# Exploring a nanobody interface with an aldolase-family target

The target is a class II aldolase/adducin N-terminal domain-containing protein from Acidobacteriota.

Target sequence: METWTEALRRAELVAVGATLVRRGLVRGREGNLSCRLDARTILLTPRGADKGRLAAPDLVRCRLDEPPPAQASSEALAHLAVYRRCPAAQALVHAHPPDLLALAGRGLVPDPGLLDEGLAIVPVIENVPPLPPGSERLAEACADALARAPVAVLRRHGVFCSGADIWQALQRVEVVELLAGIALSETWRGAEI

Starting nanobody (VHH) sequence: EVQLVESGGGLVKPGGSLRLSCAASGFTVSDVAMAWFRQAPGKEREFVSAILRGGFTDYADSVKGRFTISRDNAKNSLYLQMNSLRAEDTAVYYCAADVMTWIGGIPKFRIVWGQGTLVTVSS

Structure prediction before any mutation:
Amino acid sequence: METWTEALRRAELVAVGATLVRRGLVRGREGNLSCRLDARTILLTPRGADKGRLAAPDLVRCRLDEPPPAQASSEALAHLAVYRRCPAAQALVHAHPPDLLALAGRGLVPDPGLLDEGLAIVPVIENVPPLPPGSERLAEACADALARAPVAVLRRHGVFCSGADIWQALQRVEVVELLAGIALSETWRGAEI
Amino acid sequence: EVQLVESGGGLVKPGGSLRLSCAASGFTVSDVAMAWFRQAPGKEREFVSAILRGGFTDYADSVKGRFTISRDNAKNSLYLQMNSLRAEDTAVYYCAADVMTWIGGIPKFRIVWGQGTLVTVSS
């Protein structure tokens, strides 16, 4: 039963990775995904992996009280920091949604209230200032942001979304991208009658 | 309260087919990962097949191409279609769901099991 729980978590990460690629939310070897196995252990995508072709055995076990293994994602420090600070976070997705990045590049963030579902799924969005990818400073900033909100927008980089499971984290990536698309469209329409 | 009730087991000849059903209550089958396991006499319970929230399916190598897992959201039920049955498929089949519960504001997964349904494949 405990071995099936891990096999299931591995299968879910593989499935969500494929979905992220199919939806255009991650390209190439971008992004990374993780989830908790237990109080002290997470599964995390390996460094340099194509998220559309993840293999369940290649997912990396990381302990919260140890440095990440060399094979783990280059963003492992951010994932570990979030799980240490945020017990309610059971899963985390880092993605590169194009409309969200375009909106954030203009200094804007989507209003969750643009859709009824927006407030239910993404009640708060936090901004994280530009910090070096893979750095301890970025990891700490992500943990601070995700302690206050399920979505942390990393200007010029991407987004981190947390969830009670990996599917909720994925849903938040999809919804924040939808909200960003609406915000971009409304801004465009408002400027052109 | 979360409950799973299996049905559809029985006696079948090698090469035959059976369809197992699992009626779920207390949650929506499309919202959770669900699976079939089996336990032959004197053996440990083993994984057969799973279906994830996103519709992805997985199968044990020993059943690939012969078994198909599916869900019916309207009936809130999980199914296992078993074709080309072999004597080695003889086992009690269990339905399982990976259900989230909240403990002190922290979501935790636990596995809920059905009572099992016996499948016997013999000449």

The site centres on a target helix carrying hydrophobic W4, L8, A11 and A15 alongside charged R9 and E12. Nearby lie loop residues A164 and D165, helical W167, and a patch formed by P87, A88 and Q90.

All structures and outcomes here are computed predictions, not measurements. Numbering runs sequentially along each chain, rather than by an antibody scheme. Each round alters the baseline, the best nanobody so far.

## Round 1: I106R

In the binder's CDR3 loop, I106 rests against target P87. What happens with arginine there?

Result: Predicted binding is much weaker, and no reliable pose emerges. A charged side chain may be a poor partner for proline's nonpolar ring.

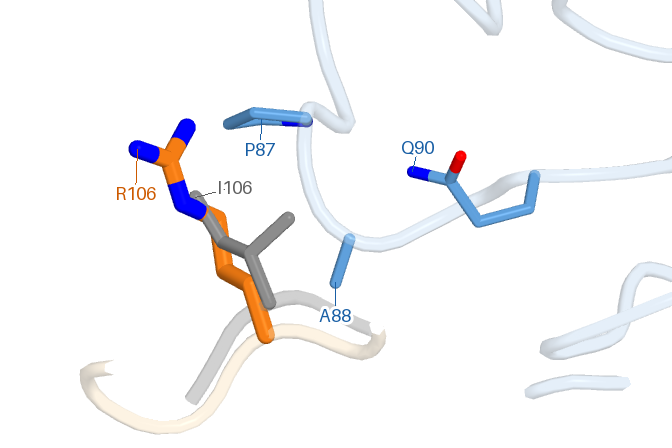
I106R near target P87, A88 and Q90, with the old side chain gray, the new one orange and target residues blue. The close-ups each come from a single predicted structure, whose polar contacts are dashed; the text counts only contacts that most of the models share.

## Round 2: D98A

CDR3's D98 touches target W4 and L8, forms a salt bridge with R9, and sits near the like-charged E12. How does alanine compare?

Result: The modelled interaction gets far weaker, leaving the binder's placement uncertain. Losing the salt bridge probably outweighs any relief from repulsion.

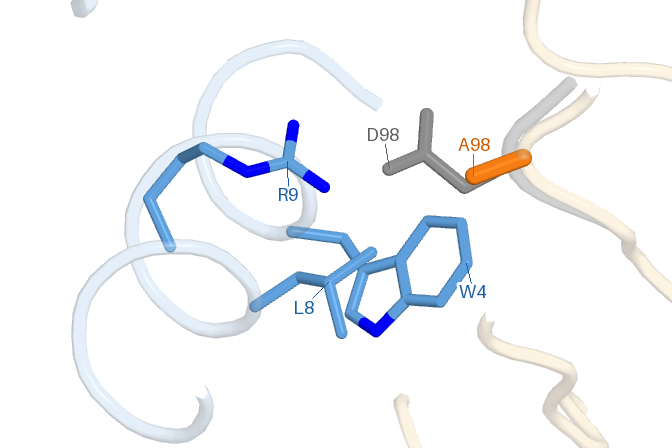
D98A overlaid on the earlier pose, with target W4, L8 and R9.

## Round 3: D98E

What if that same aspartate, paired with target R9, becomes the longer glutamate?

Result: Predicted binding is stronger, and D98E joins the baseline. E98 keeps the salt bridge and the L8 contact, stays near E12, and loses W4 in this model. Its extra carbon may let the acid meet R9 at a better angle.

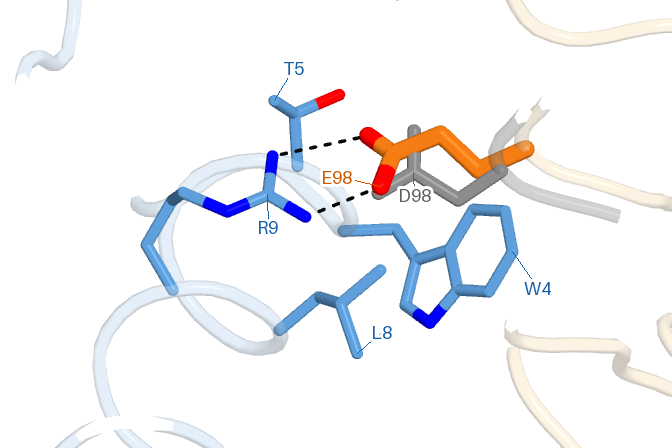
D98E beside target W4, T5, L8 and R9.

## Round 4: E98N

Binder E98 now touches target L8 and pairs with R9. What does neutral, polar asparagine do?

Result: Modelled binding weakens sharply, with no dependable pose. Hydrogen-bonding ability alone seems a poor replacement for the charge.

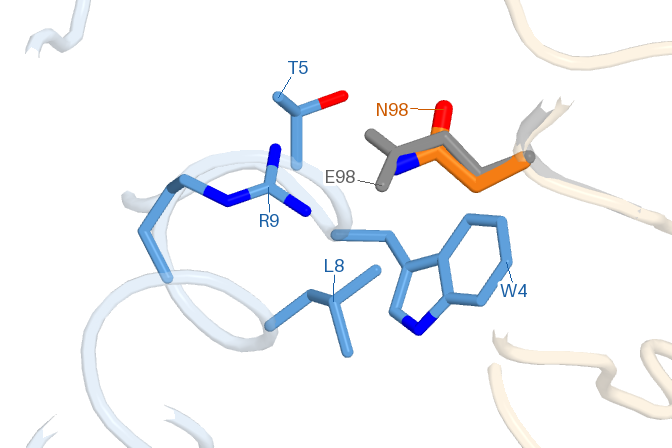
E98N overlaid on the earlier pose, with target W4, T5, L8 and R9.

## Round 5: A35I/A50Y/I111V

A35 in CDR1 and I111 in CDR3 both touch target W4, while A50 in CDR2 has no steady partner. What comes of enlarging both alanines and trimming the isoleucine?

Result: The modelled interaction gets much stronger, and all three substitutions enter the baseline. I35 reaches target W4 and L8, Y50 covers L8 and A11, and V111 retains W4, while binder A33 loses its packing against L8. Fuller burial of the helix's hydrophobic face is a likely reason, though this round cannot divide the credit.

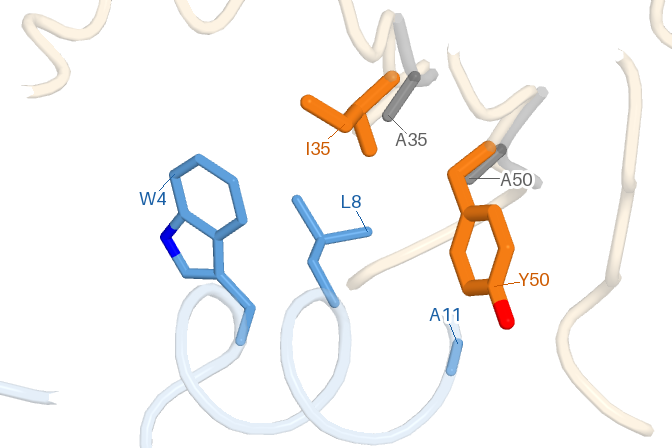
A35I and A50Y with target W4, L8 and A11.

## Round 6: Y50N/F56R/V111L

Binder Y50 meets target L8 and A11, CDR2's F56 lies against A15 and W167, and V111 touches W4. How do two polar replacements and a larger aliphatic side chain fare?

Result: Predicted binding is far weaker, and the complex cannot be placed with confidence. Removing two aromatic rings from hydrophobic surfaces may be costly, but leucine could also contribute.

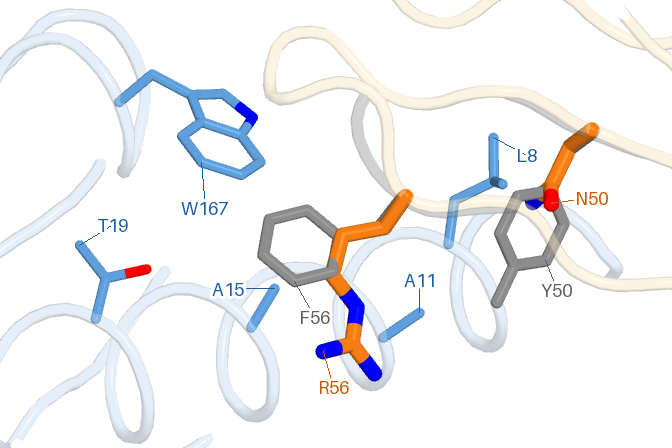
F56R and Y50N overlaid on the earlier pose, with target L8, A11, A15, T19 and W167.

## Round 7: A33R/R53K/P107T

CDR1's A33 grazes target L8, while CDR2's R53 pairs with D165 and leans on W167. CDR3's P107 nestles against A88, Q90 and A164. What happens when all three change?

Result: A much weaker modelled interaction follows, without a trustworthy pose. Crowding at 33, an altered salt bridge and a looser CDR3 are all possible causes.

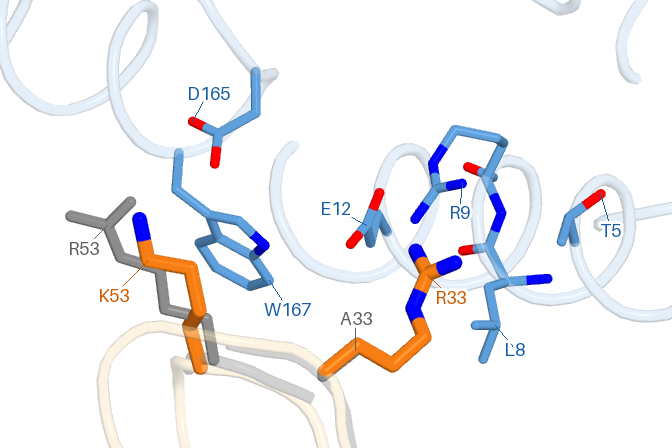
A33R and R53K overlaid on the earlier pose, with target T5, L8, R9, E12, D165 and W167.

## Round 8: Y50A

Binder Y50 covers target L8 and A11. What does returning it alone to alanine do?

Result: Predicted binding is weaker. A50 only brushes L8, and although binder A33 and L52 now contact that leucine, I35 no longer does. This isolates a contribution from tyrosine, which probably fills space that alanine leaves open.

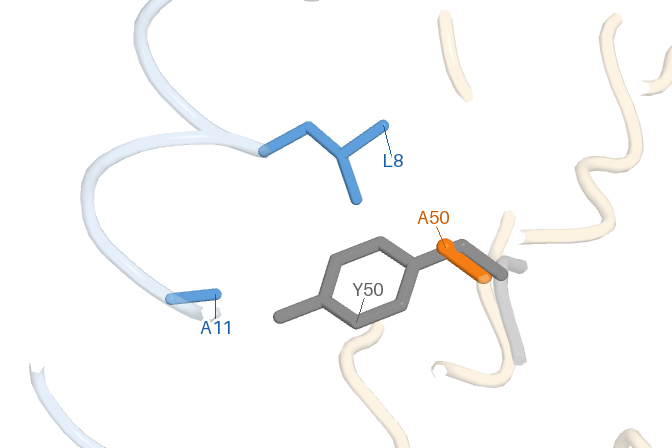
Y50A beside target L8 and A11.

## Round 9: R53W/M100W/F109Y

Binder R53 engages target D165 and W167. In CDR3, M100 touches A164 and D165, and F109 lies against R9. How does the site respond to two tryptophans and a tyrosine?

Result: The modelled interaction weakens greatly, and its geometry is unresolved. Tryptophan cannot preserve the salt bridge to D165, and the added bulk may fit poorly, but these effects are not separated.

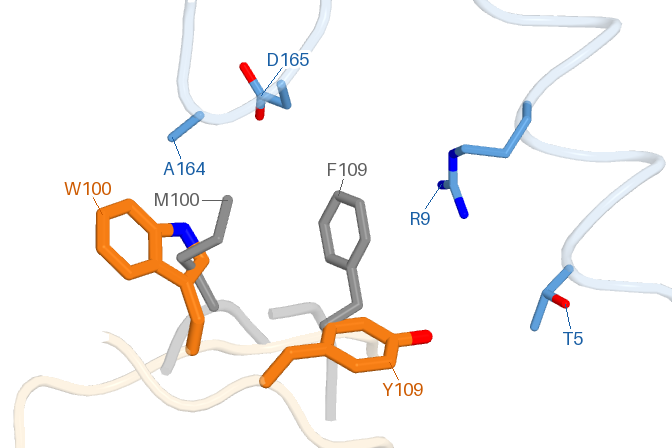
F109Y and M100W overlaid on the earlier pose, with target T5, R9, A164 and D165.

## Round 10: P107W

Binder P107 sits among target A88, Q90 and A164. What if tryptophan takes its place?

Result: Binding is predicted to be much weaker, with no convincing pose. The space may suit a compact residue, or proline's constrained backbone may help shape CDR3.

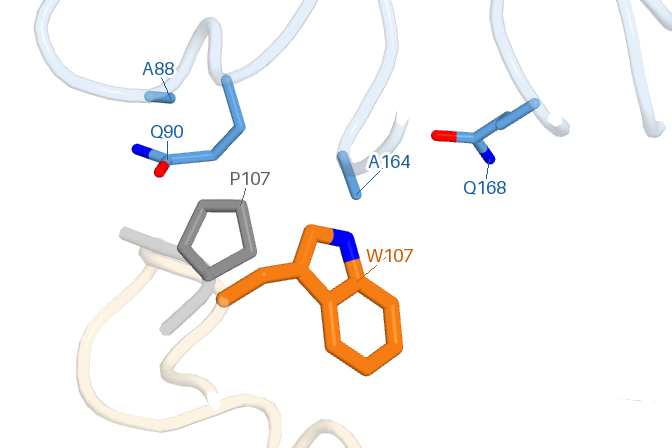
P107W with target A88, Q90, A164 and Q168.

## Round 11: E98D

In the current baseline, E98 touches target W4 as well as L8 and pairs with R9. How does aspartate compare in these surroundings?

Result: Predicted binding is far weaker. D98 keeps L8 and the salt bridge, still near E12, but loses W4, while binder A33 regains L8. Glutamate also wins in round 3 without touching W4, so its reach may matter more than that contact.

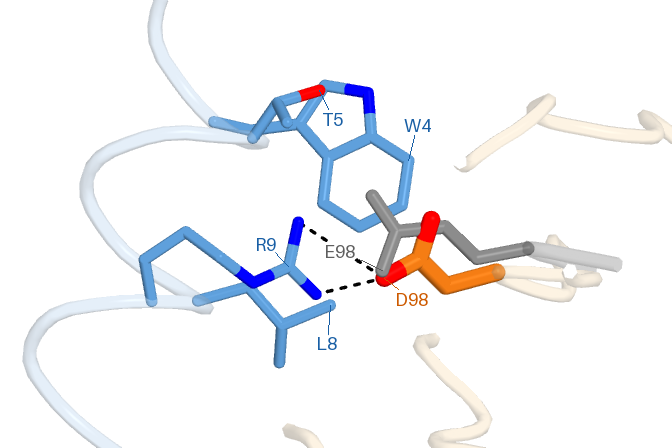
E98D beside target W4, T5, L8 and R9.

## Round 12: F109D

Binder F109 rests against target R9. What happens when an acid replaces the ring?

Result: The modelled interaction gets much weaker, and no clear binding arrangement appears. Aspartate could in principle pair with R9, but target D165 is also nearby and may repel it.

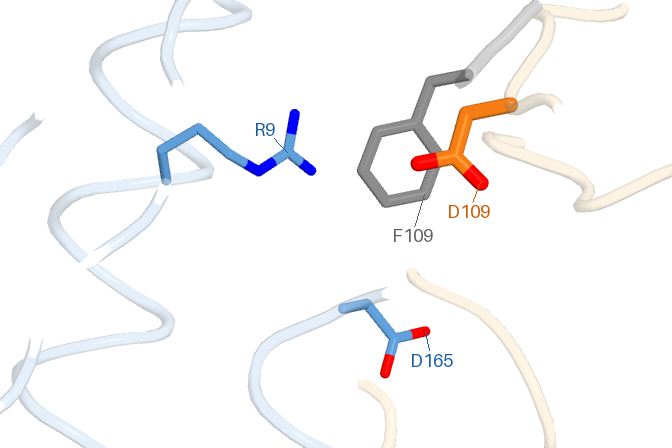
F109D with target R9 and D165.

## Round 13: E98S

Binder E98 spans target W4, L8 and R9. How does a small serine fare there?

Result: Far weaker binding is predicted, and the pose is uncertain. Like alanine and asparagine, serine lacks both the charge and the length that appear to suit this position.

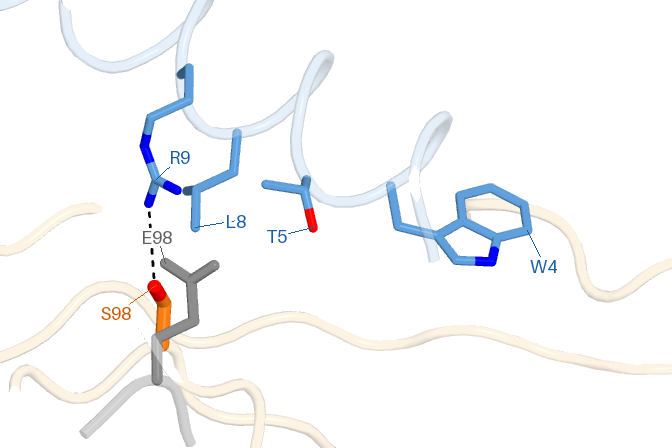
E98S beside target W4, T5, L8 and R9.

## Round 14: Y50F/M100W/I106W

Binder Y50 contacts target L8 and A11, M100 meets A164 and D165, and I106 touches P87. What follows from removing tyrosine's hydroxyl and adding two tryptophans?

Result: Modelled binding weakens steeply, leaving no reliable contacts to inspect. The tryptophans may crowd the target's loops, and the hydroxyl's own importance remains unknown.

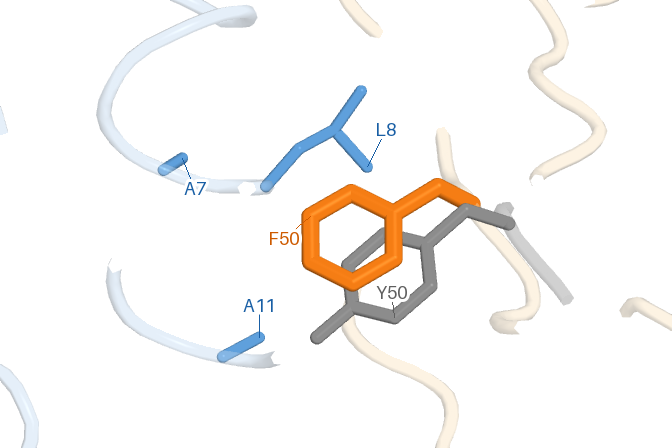
Y50F with target A7, L8 and A11.

## Round 15: G105A/P107A/F109L

Within CDR3, G105 skims target A88, P107 contacts A88, Q90 and A164, and F109 meets R9. What do two alanines and a leucine do?

Result: The predicted interaction is much weaker, with no settled pose. Replacing glycine and proline together could reshape the loop, though lost packing at 107 or 109 is also plausible.

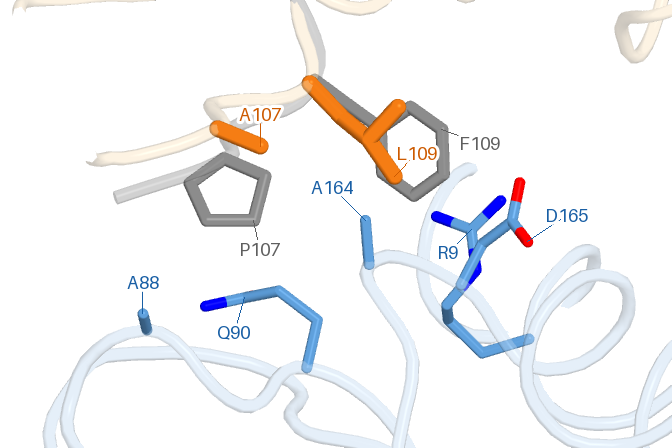
P107A and F109L with target R9, A88, Q90, A164 and D165.

## Round 16: G54S

CDR2's G54 makes only glancing contact with target W167. What changes when it becomes serine?

Result: Predicted binding is weaker. S54 now presses against W167, but binder F56 loses its contact there. The small polar side chain probably cannot repay the lost aromatic packing.

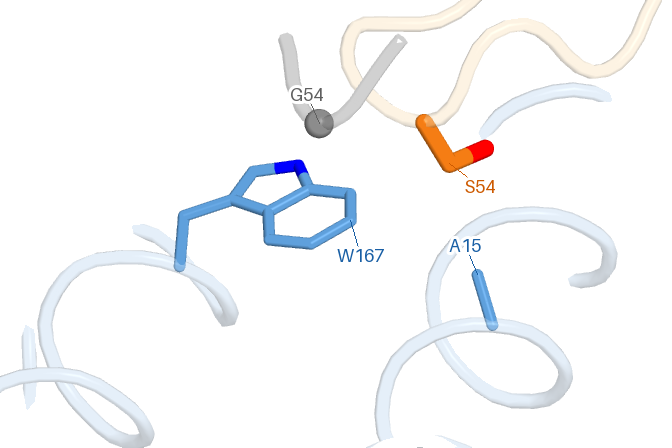
G54S beside target A15 and W167.

## Round 17: F109S

What if binder F109, lying against target R9, becomes a small, uncharged serine?

Result: The modelled interaction gets weaker. S109 has no consistent target contact, and binder E98 loses its packing against L8. The penalty is milder than with aspartate, suggesting that losing the ring costs something and a negative charge costs more.

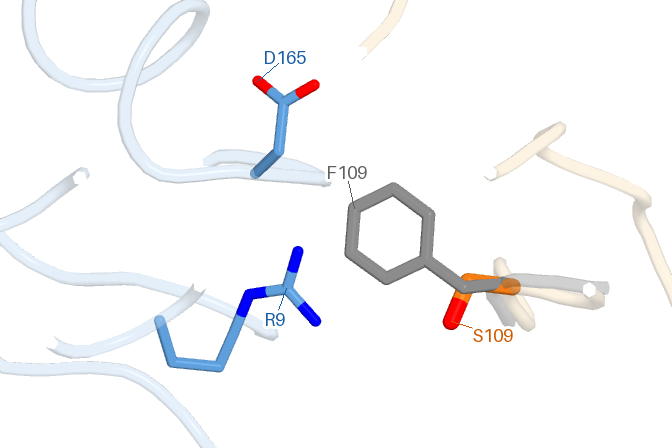
F109S with target R9 and D165.

## Round 18: I35A/Y50A/M100K

Binder I35 and Y50 together cover target W4, L8 and A11, while M100 touches A164 and D165. How do the two original alanines fare alongside a lysine?

Result: Predicted binding is much weaker. K100 forms a salt bridge with D165 but gives up methionine's packing. A35 retains only W4, which A50 merely grazes, while binder A33 regains L8 and F109 loses R9. Lost packing apparently outweighs the new charge pair, although lysine's own effect is not isolated.

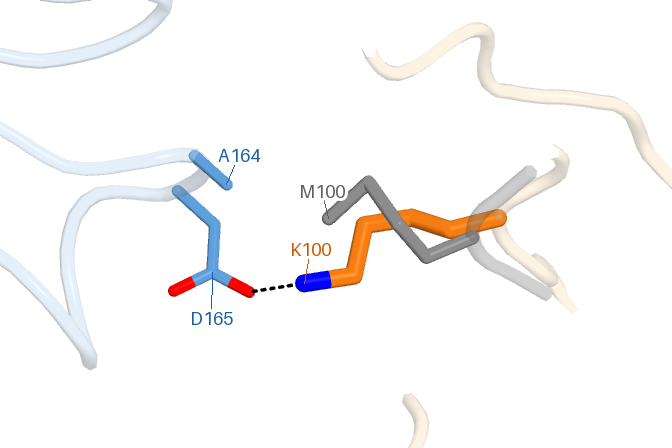
M100K beside target A164 and D165.

## The final design: A35I/A50Y/D98E/I111V

The best design combines the substitutions from rounds 3 and 5. Its predicted binding is much stronger than the starting nanobody's, and its interface is modelled with confidence.

Final sequence: EVQLVESGGGLVKPGGSLRLSCAASGFTVSDVAMIWFRQAPGKEREFVSYILRGGFTDYADSVKGRFTISRDNAKNSLYLQMNSLRAEDTAVYYCAAEVMTWIGGIPKFRVVWGQGTLVTVSS

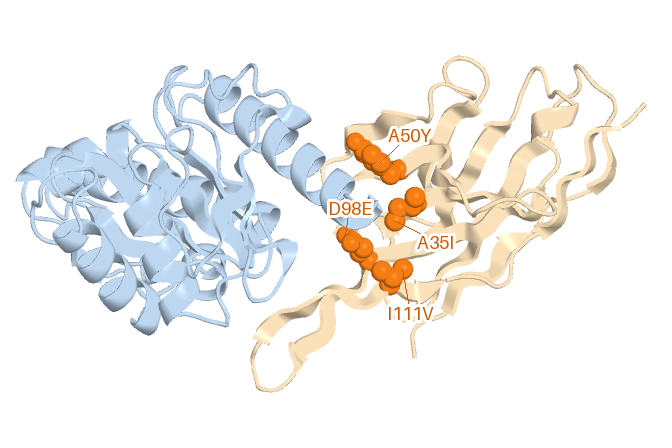
The final complex, with the target pale blue, the binder pale orange and side chains that differ from the start as orange spheres.

## What this target wants from a binder

The predictions favor hydrophobic cover over target W4, L8 and A11, supplied by binder I35, framework F37, Y50 and V111. Of these, only Y50 is tested alone, and it beats alanine. Binder L52 and F56 extend that cover toward target A15 and W167.

At binder position 98, the preference is for glutamate pairing with target R9, despite nearby E12. Aspartate and every neutral replacement tried give weaker predicted binding. Binder R53 provides another salt bridge, to target D165, though its individual value is untested.

Elsewhere in CDR3, the models favor nonpolar isoleucine at 106, compact proline at 107 and phenylalanine at 109. Methionine stays at 100 against target A164 and D165, with alternatives tried only in combination.

The predictions argue against arginine at 106, tryptophan at 107, and serine or especially aspartate at 109. They also favor keeping glycine at 54, where serine gains a contact with target W167 at the expense of an existing aromatic one.